Interviewer: The target is a bacterial glutaredoxin: MDAQEQIREQITQSPVVLYMKGSPAMPQCGFSSTAVQLLRACGVREFVSVNVLESPEIRQGIKDFSNWPTIPQLYVKGEFVGGCDIMREMYASGELQQLLGGLGPN

The starting nanobody, numbered sequentially along its chain: QVQLVESGGGLVRTGGSLRLSCAASGSDIGDMIKKWYRQAPGLQREWIATIFPNGLPVYASSVEGRFTGSRENEETVYLYLNNLEPEDTAVYYCEVLVISERRRYWGQGTQVTVSS

A model of the two together, with the target as the first chain:
């Protein structure tokens, strides 16, 4: 299965998918750590995470998939939402909270 | 270079409706995330709605149920303002994030005035 097909399947597994460096328990980049903190601040305690450090194919693949060059990347209901800086801005305005309201892997 | 035009503002009575339009054009600009903000005199700009490239909308709680966003095509989104109240009086702005450029563009704004 190529990286694009794998990514398409991953973003449909859960309403919230975060591509990050490391894991939610052990983020390996300050930007990824901040993204996890923002999701938790919005009440999303469980979400699918994909550690791109474990797969160079997915790391490059997700950048090609979204046309966004950096990690982390947040996907909600299959849509690319943004990276860390976008998530911060959305949190400050209340937008991230409204987007994520009631969502989780359940 | 992206060209961004908002339109559709005007004067309406309480309970009235308007349709705002945000058109963003340019060569080879790709997917865009379009957001609506408003700014009443003396207040900070307030986020009110986002329309993602596939048309998925998100609303601020202050307007949810009264305002509806929709995607017309690759360039244009609408914001339908229903059951307008004097507190909705503001300049309404569209912000466009061109994803491939990681660049934001703002329009000039369109005035909405709701009379009692």

Designer: All structures and effects on binding here are a prediction model's presumably reasonable guesses, not measurements.

Interviewer: Would the binder bind better or worse after N54L, Y59L and R104Q?

Designer: Far worse, by prediction. Binder Asn54 hydrogen-bonds to target Glu79, and binder Arg104 forms a salt bridge with target Glu89. Leucine and glutamine keep neither bond, while position 59 stays marginal. The binder shifts, leaving its Leu54 grazing target Gln37. Losing polar anchors is a plausible cause.

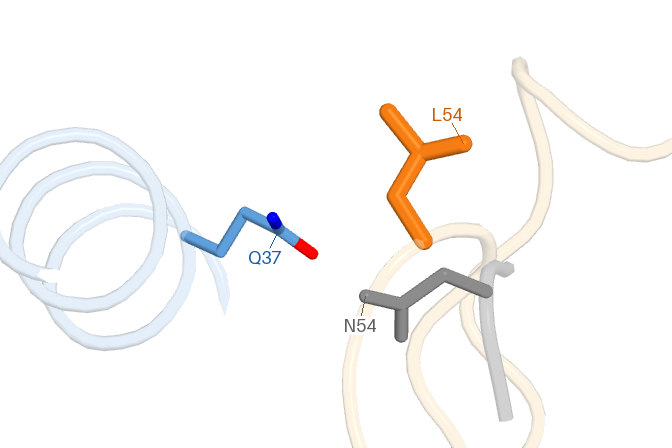
N54L near target Gln37, with the old binder overlaid on the new pose; old side chains are gray, new ones orange and target residues blue. Throughout, dashed lines are the polar contacts of just the one model drawn; only those that persist from model to model count as bonds in the text.

Interviewer: Are N54M, L97N and R104D an upgrade?

Designer: No, a large predicted downgrade. No reliable pose emerges, so I can only infer why: methionine lacks asparagine's hydrogen-bonding amide, and aspartate at binder position 104 could repel target Glu89.

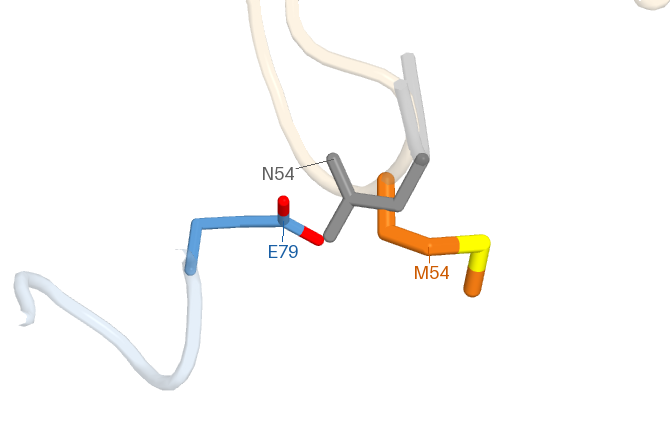
N54M overlaid on the earlier design's pose, beside target Glu79.

Interviewer: Would K35R, F52L and R102L hurt how this binder sticks?

Designer: Yes, they're predicted to hurt. Binder Arg35 keeps the salt bridge to target Glu95, and binder Leu102 still rests on target Trp68 and Pro69. But the binder's Phe52, in CDR2, covers target Glu79, Val81 and Leu99, whereas leucine only brushes that last residue. I suspect this loss, though it isn't tested alone.

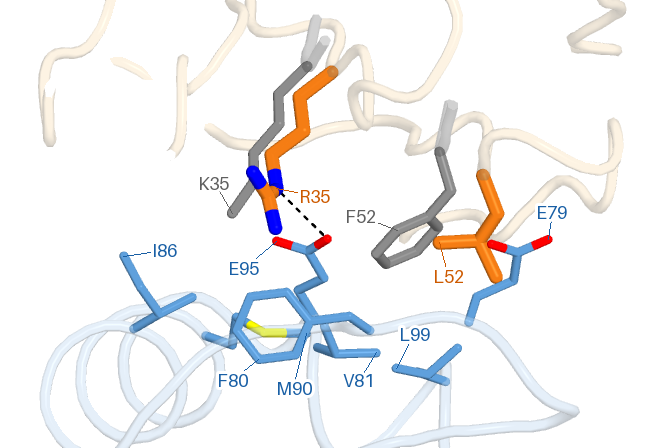
K35R and F52L with target residues including Glu79, Val81, Glu95 and Leu99.

Interviewer: Does R102V alone make it bind better?

Designer: Yes, predicted binding goes up, and this mutant becomes the reference. Valine in CDR3 sits against target Trp68 and Pro69 as arginine does, and binder Leu97 now reaches Trp68 too. Those rings apparently don't need a long, charged partner.

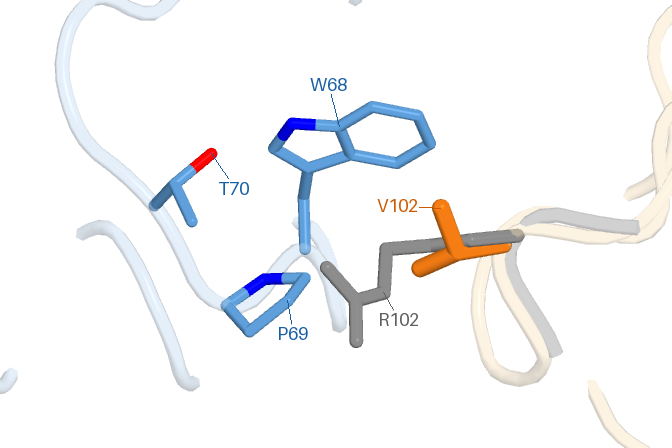
R102V beside target Trp68, Pro69 and Thr70.

Interviewer: Relative to that reference, is the I99P mutant tighter or looser?

Designer: Looser, in the prediction. Binder Ile99 lies against target Phe80, while proline touches target Trp68 instead. Binder Leu97 picks up target Ile86, but that seemingly can't replace the hydrophobic contact with Phe80.

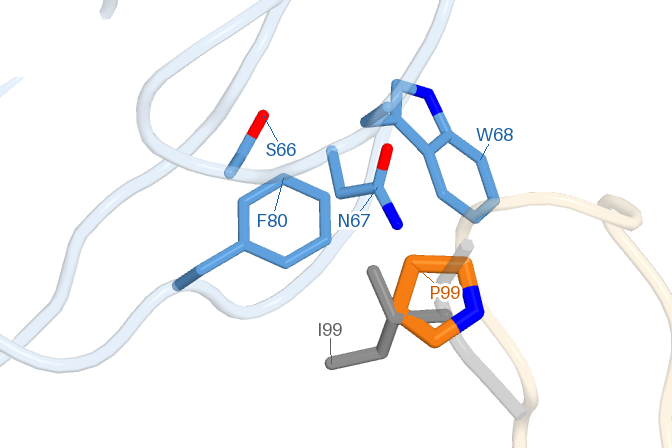
I99P among target Ser66, Asn67, Trp68 and Phe80.

Interviewer: Would binding be better or worse with G30R, P53A and I99P together?

Designer: Much worse, the prediction says. Binder position 30 makes no lasting contact either way, and 53 still just skims target Glu79. Proline again abandons target Phe80, this time for Asn67 and Trp68, although binder Ser100 gains a backbone hydrogen bond with that asparagine. The contacts don't explain the larger drop.

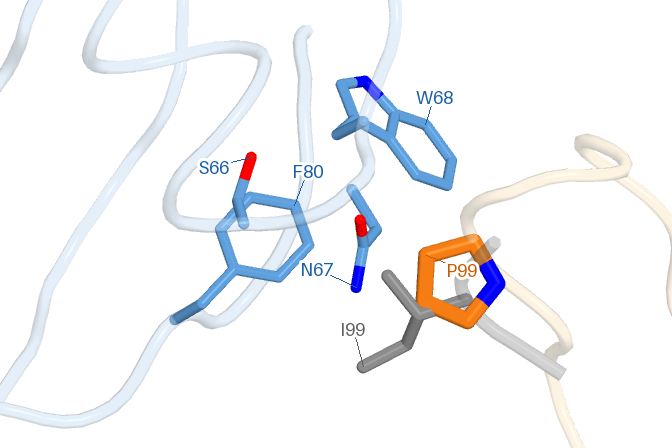
I99P in this combined mutant, with target Asn67, Trp68 and Phe80.

Interviewer: Is combining D31N, N54K and V102Q an upgrade?

Designer: Yes, a predicted upgrade, and all three carry forward. Binder Lys54 trades asparagine's side-chain bond to target Glu79 for one to the backbone of target Gly78, while its own backbone still holds Glu79. The backbones of binder Gly55 and Leu56 now bond to Glu79 too. Binder Asn31 comes just within reach of target Asn67, and binder Gln102 keeps the packing on target Trp68 and Pro69. The richer CDR2 network may be responsible, but no single substitution can take credit.

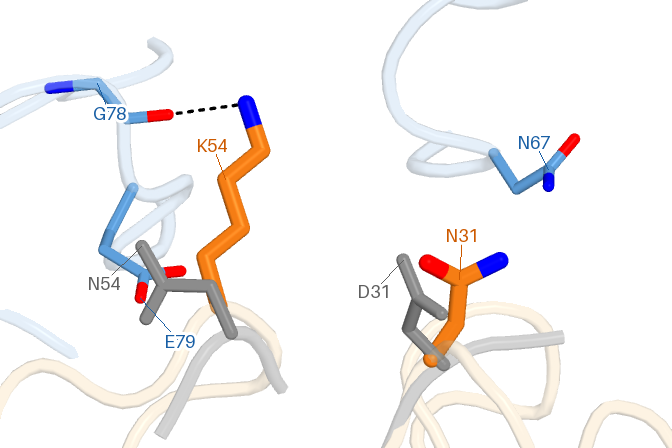
N54K and D31N with target Asn67, Gly78 and Glu79.

Interviewer: Would I99G and Q102F hurt binding?

Designer: Yes, they're predicted to hurt badly. Binder Phe102 stays on target Trp68 and Pro69, but glycine has no side chain to reproduce binder Ile99's packing, here against target Trp68 and Phe80. It may also make CDR3 floppier.

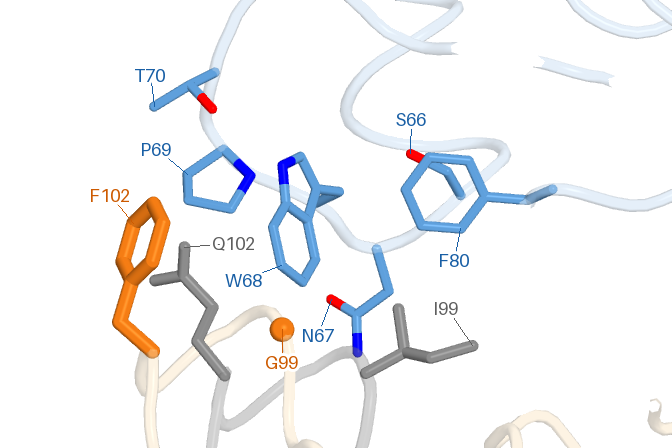
Q102F and I99G with target Trp68, Pro69, Phe80 and neighbors.

Interviewer: Do I29L and P53A make it bind better?

Designer: Yes, modelled binding rises, making this the reference. Binder position 29 stays off the target. Binder Ala53 forms a backbone hydrogen bond to target Glu79, which proline hardly touches, and framework Trp47 gains packing on target Gly94. Unlike proline, alanine has a backbone NH to donate. It makes no such bond in the earlier P53A mutant, so the surrounding loop probably matters.

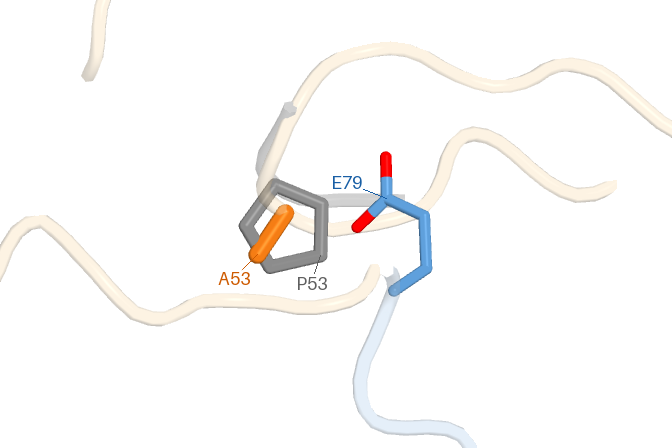
P53A beside target Glu79.

Interviewer: Is the F52W, G55Y, Y59F mutant tighter or looser than the reference?

Designer: Much looser, as modelled. Binder Trp52 keeps phenylalanine's partners, and position 59 remains peripheral. Binder Tyr55 spreads over target Val76, Lys77, Glu79 and Leu99, but glycine's backbone bond to Glu79 disappears, as does binder Leu56's hold on target Lys77 and Glu79. The added bulk may disrupt the loop's fit.

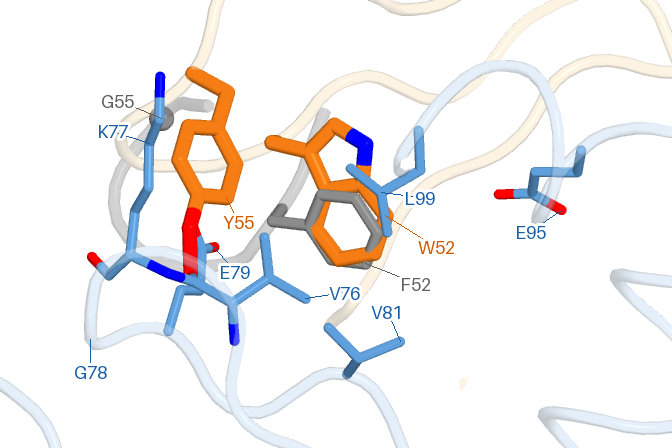
F52W and G55Y with target residues including Val76, Lys77, Glu79 and Leu99.

Interviewer: Better or worse after I99Y?

Designer: Worse, going by the prediction. Like isoleucine, tyrosine contacts target Phe80, and it adds a hydrogen bond to that residue's backbone. However, binder Ser100 comes off target Asn67. Perhaps the larger ring displaces its neighbor, so reaching Phe80 isn't enough.

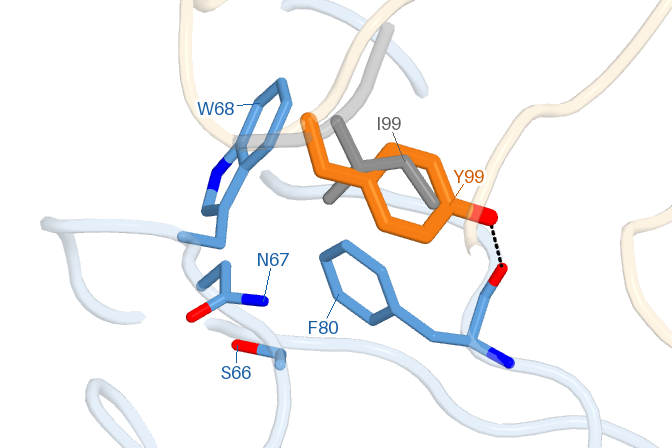
I99Y among target Ser66, Asn67, Trp68 and Phe80.

Interviewer: Is L56K an upgrade?

Designer: No, a steep predicted downgrade. Binder Leu56 leans on target Lys77 and Glu79 and bonds to the glutamate through its backbone. Lysine keeps none of this, possibly because Lys77 repels it. The damage spreads: binder Phe52 loses target Val81, and binder Lys54 loses target Gly78.

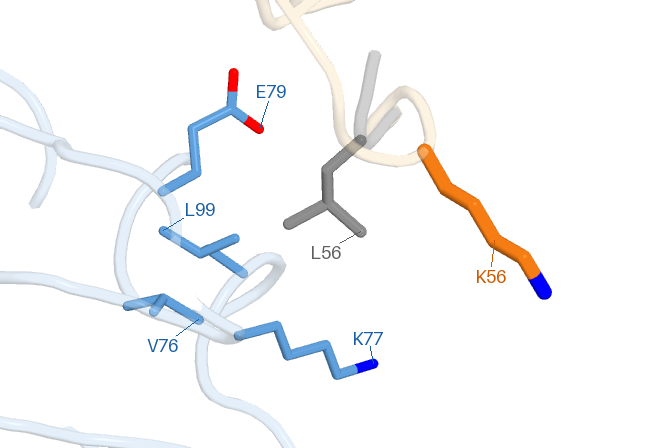
L56K with target Val76, Lys77, Glu79 and Leu99.

Interviewer: Would F52Y and G55D hurt how it sticks?

Designer: Yes, they're expected to hurt. Binder Tyr52 retains the packing, it and binder Trp47 gain hydrogen bonds to target Glu95, and binder Asp55 keeps the backbone bond to target Glu79. Binder Ser100 loses target Asn67, but the contacts don't clearly explain the result. Aspartate beside a glutamate may be unfavorable.

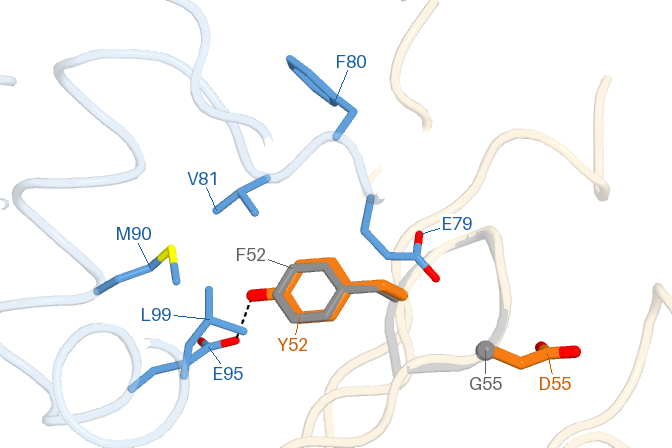
F52Y and G55D with target residues including Glu79, Val81, Glu95 and Leu99.

Interviewer: Do F52I and A53V improve binding?

Designer: No, predicted binding is far worse. Neither new residue holds the target, so the aromatic packing and binder Ala53's bond to target Glu79 both vanish. Binder Lys54 and Gly55 also lose bonds to target Gly78 and Glu79, respectively. These branched side chains probably fit the loop poorly, though their effects can't be separated.

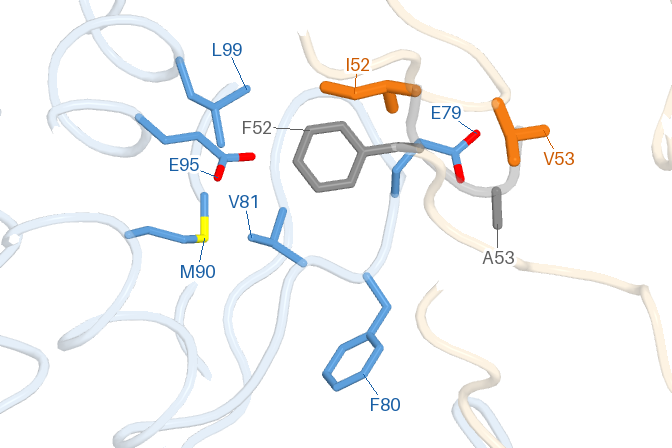
F52I and A53V with target Glu79, Val81, Leu99 and neighbors.

Interviewer: Is the L97N mutant tighter or looser?

Designer: Looser, by prediction. In the reference, binder Leu97 packs against target Trp68. Asparagine leaves that ring and only grazes target Ile86, while binder Trp47 loses target Gly94. A polar amide presumably suits these hydrophobic neighbors less well.

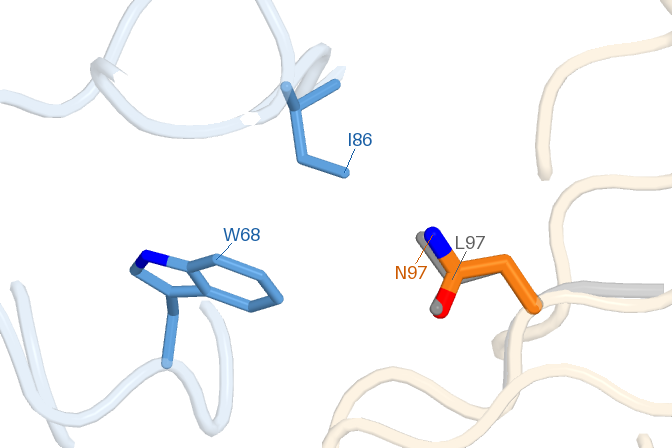
L97N with target Trp68 and Ile86.

Interviewer: Would it bind better or worse after V58L, Q102W and R104N?

Designer: Far worse, as computed. Binder Leu58 keeps valine's contacts with target Gln98 and Leu99, and binder Trp102 remains on target Trp68 and Pro69. But binder Asn104 loses the salt bridge to target Glu89. Every mutant replacing Arg104 fares much worse, which suggests it matters, although other substitutions always accompany that change.

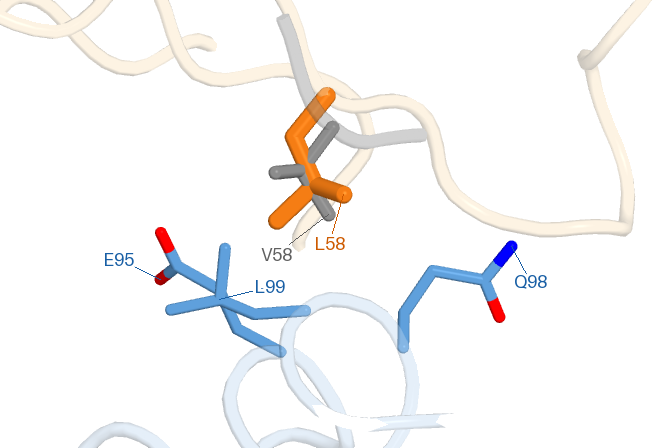
V58L beside target Glu95, Gln98 and Leu99.

Interviewer: Which design comes out best overall?

Designer: The reference carrying I29L, D31N, P53A, N54K and R102Q, the last reached by way of valine. It is predicted to bind far better than the start, with a confidently modelled interface.

Its sequence is: QVQLVESGGGLVRTGGSLRLSCAASGSDLGNMIKKWYRQAPGLQREWIATIFAKGLPVYASSVEGRFTGSRENEETVYLYLNNLEPEDTAVYYCEVLVISEQRRYWGQGTQVTVSS

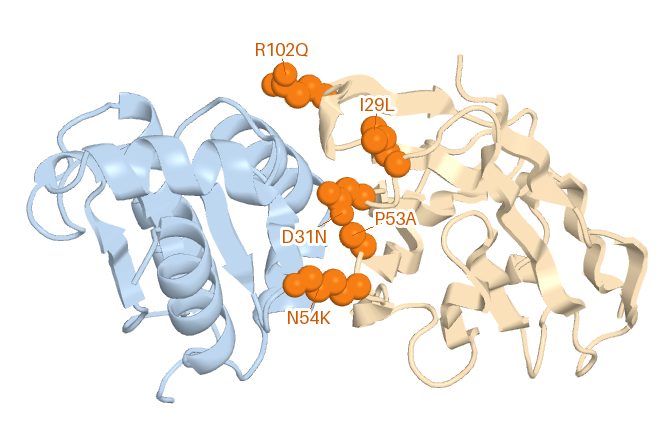
The final complex, with the target pale blue, the binder pale orange and side chains that differ from the start as orange spheres.

Interviewer: What does this target want from a binder?

Designer: The predictions favor a CDR2 whose backbone, from 53 through 56, hydrogen-bonds to target Glu79, using alanine, lysine, glycine and leucine in that order. Next to it, binder Phe52 covers target Val81 and Leu99, and binder Val58 meets target Gln98 and Leu99.

The target's other acidic contacts appear to want complementary partners: binder Lys35 and Thr50 for Glu95, with framework Trp47 packed alongside, and binder Arg104 for Glu89. In CDR3, the predictions favor hydrophobic Leu97 against target Trp68 and Ile99 against target Phe80. Binder position 102 reaches target Trp68 and Pro69 with every side chain tried, but valine and glutamine are the ones in improved designs.

They disfavor lysine at binder position 56, asparagine at 97, and proline or tyrosine at 99. On the weaker evidence of combined substitutions, also avoid replacing Phe52, enlarging Gly55, putting glycine at 99 or giving up Arg104.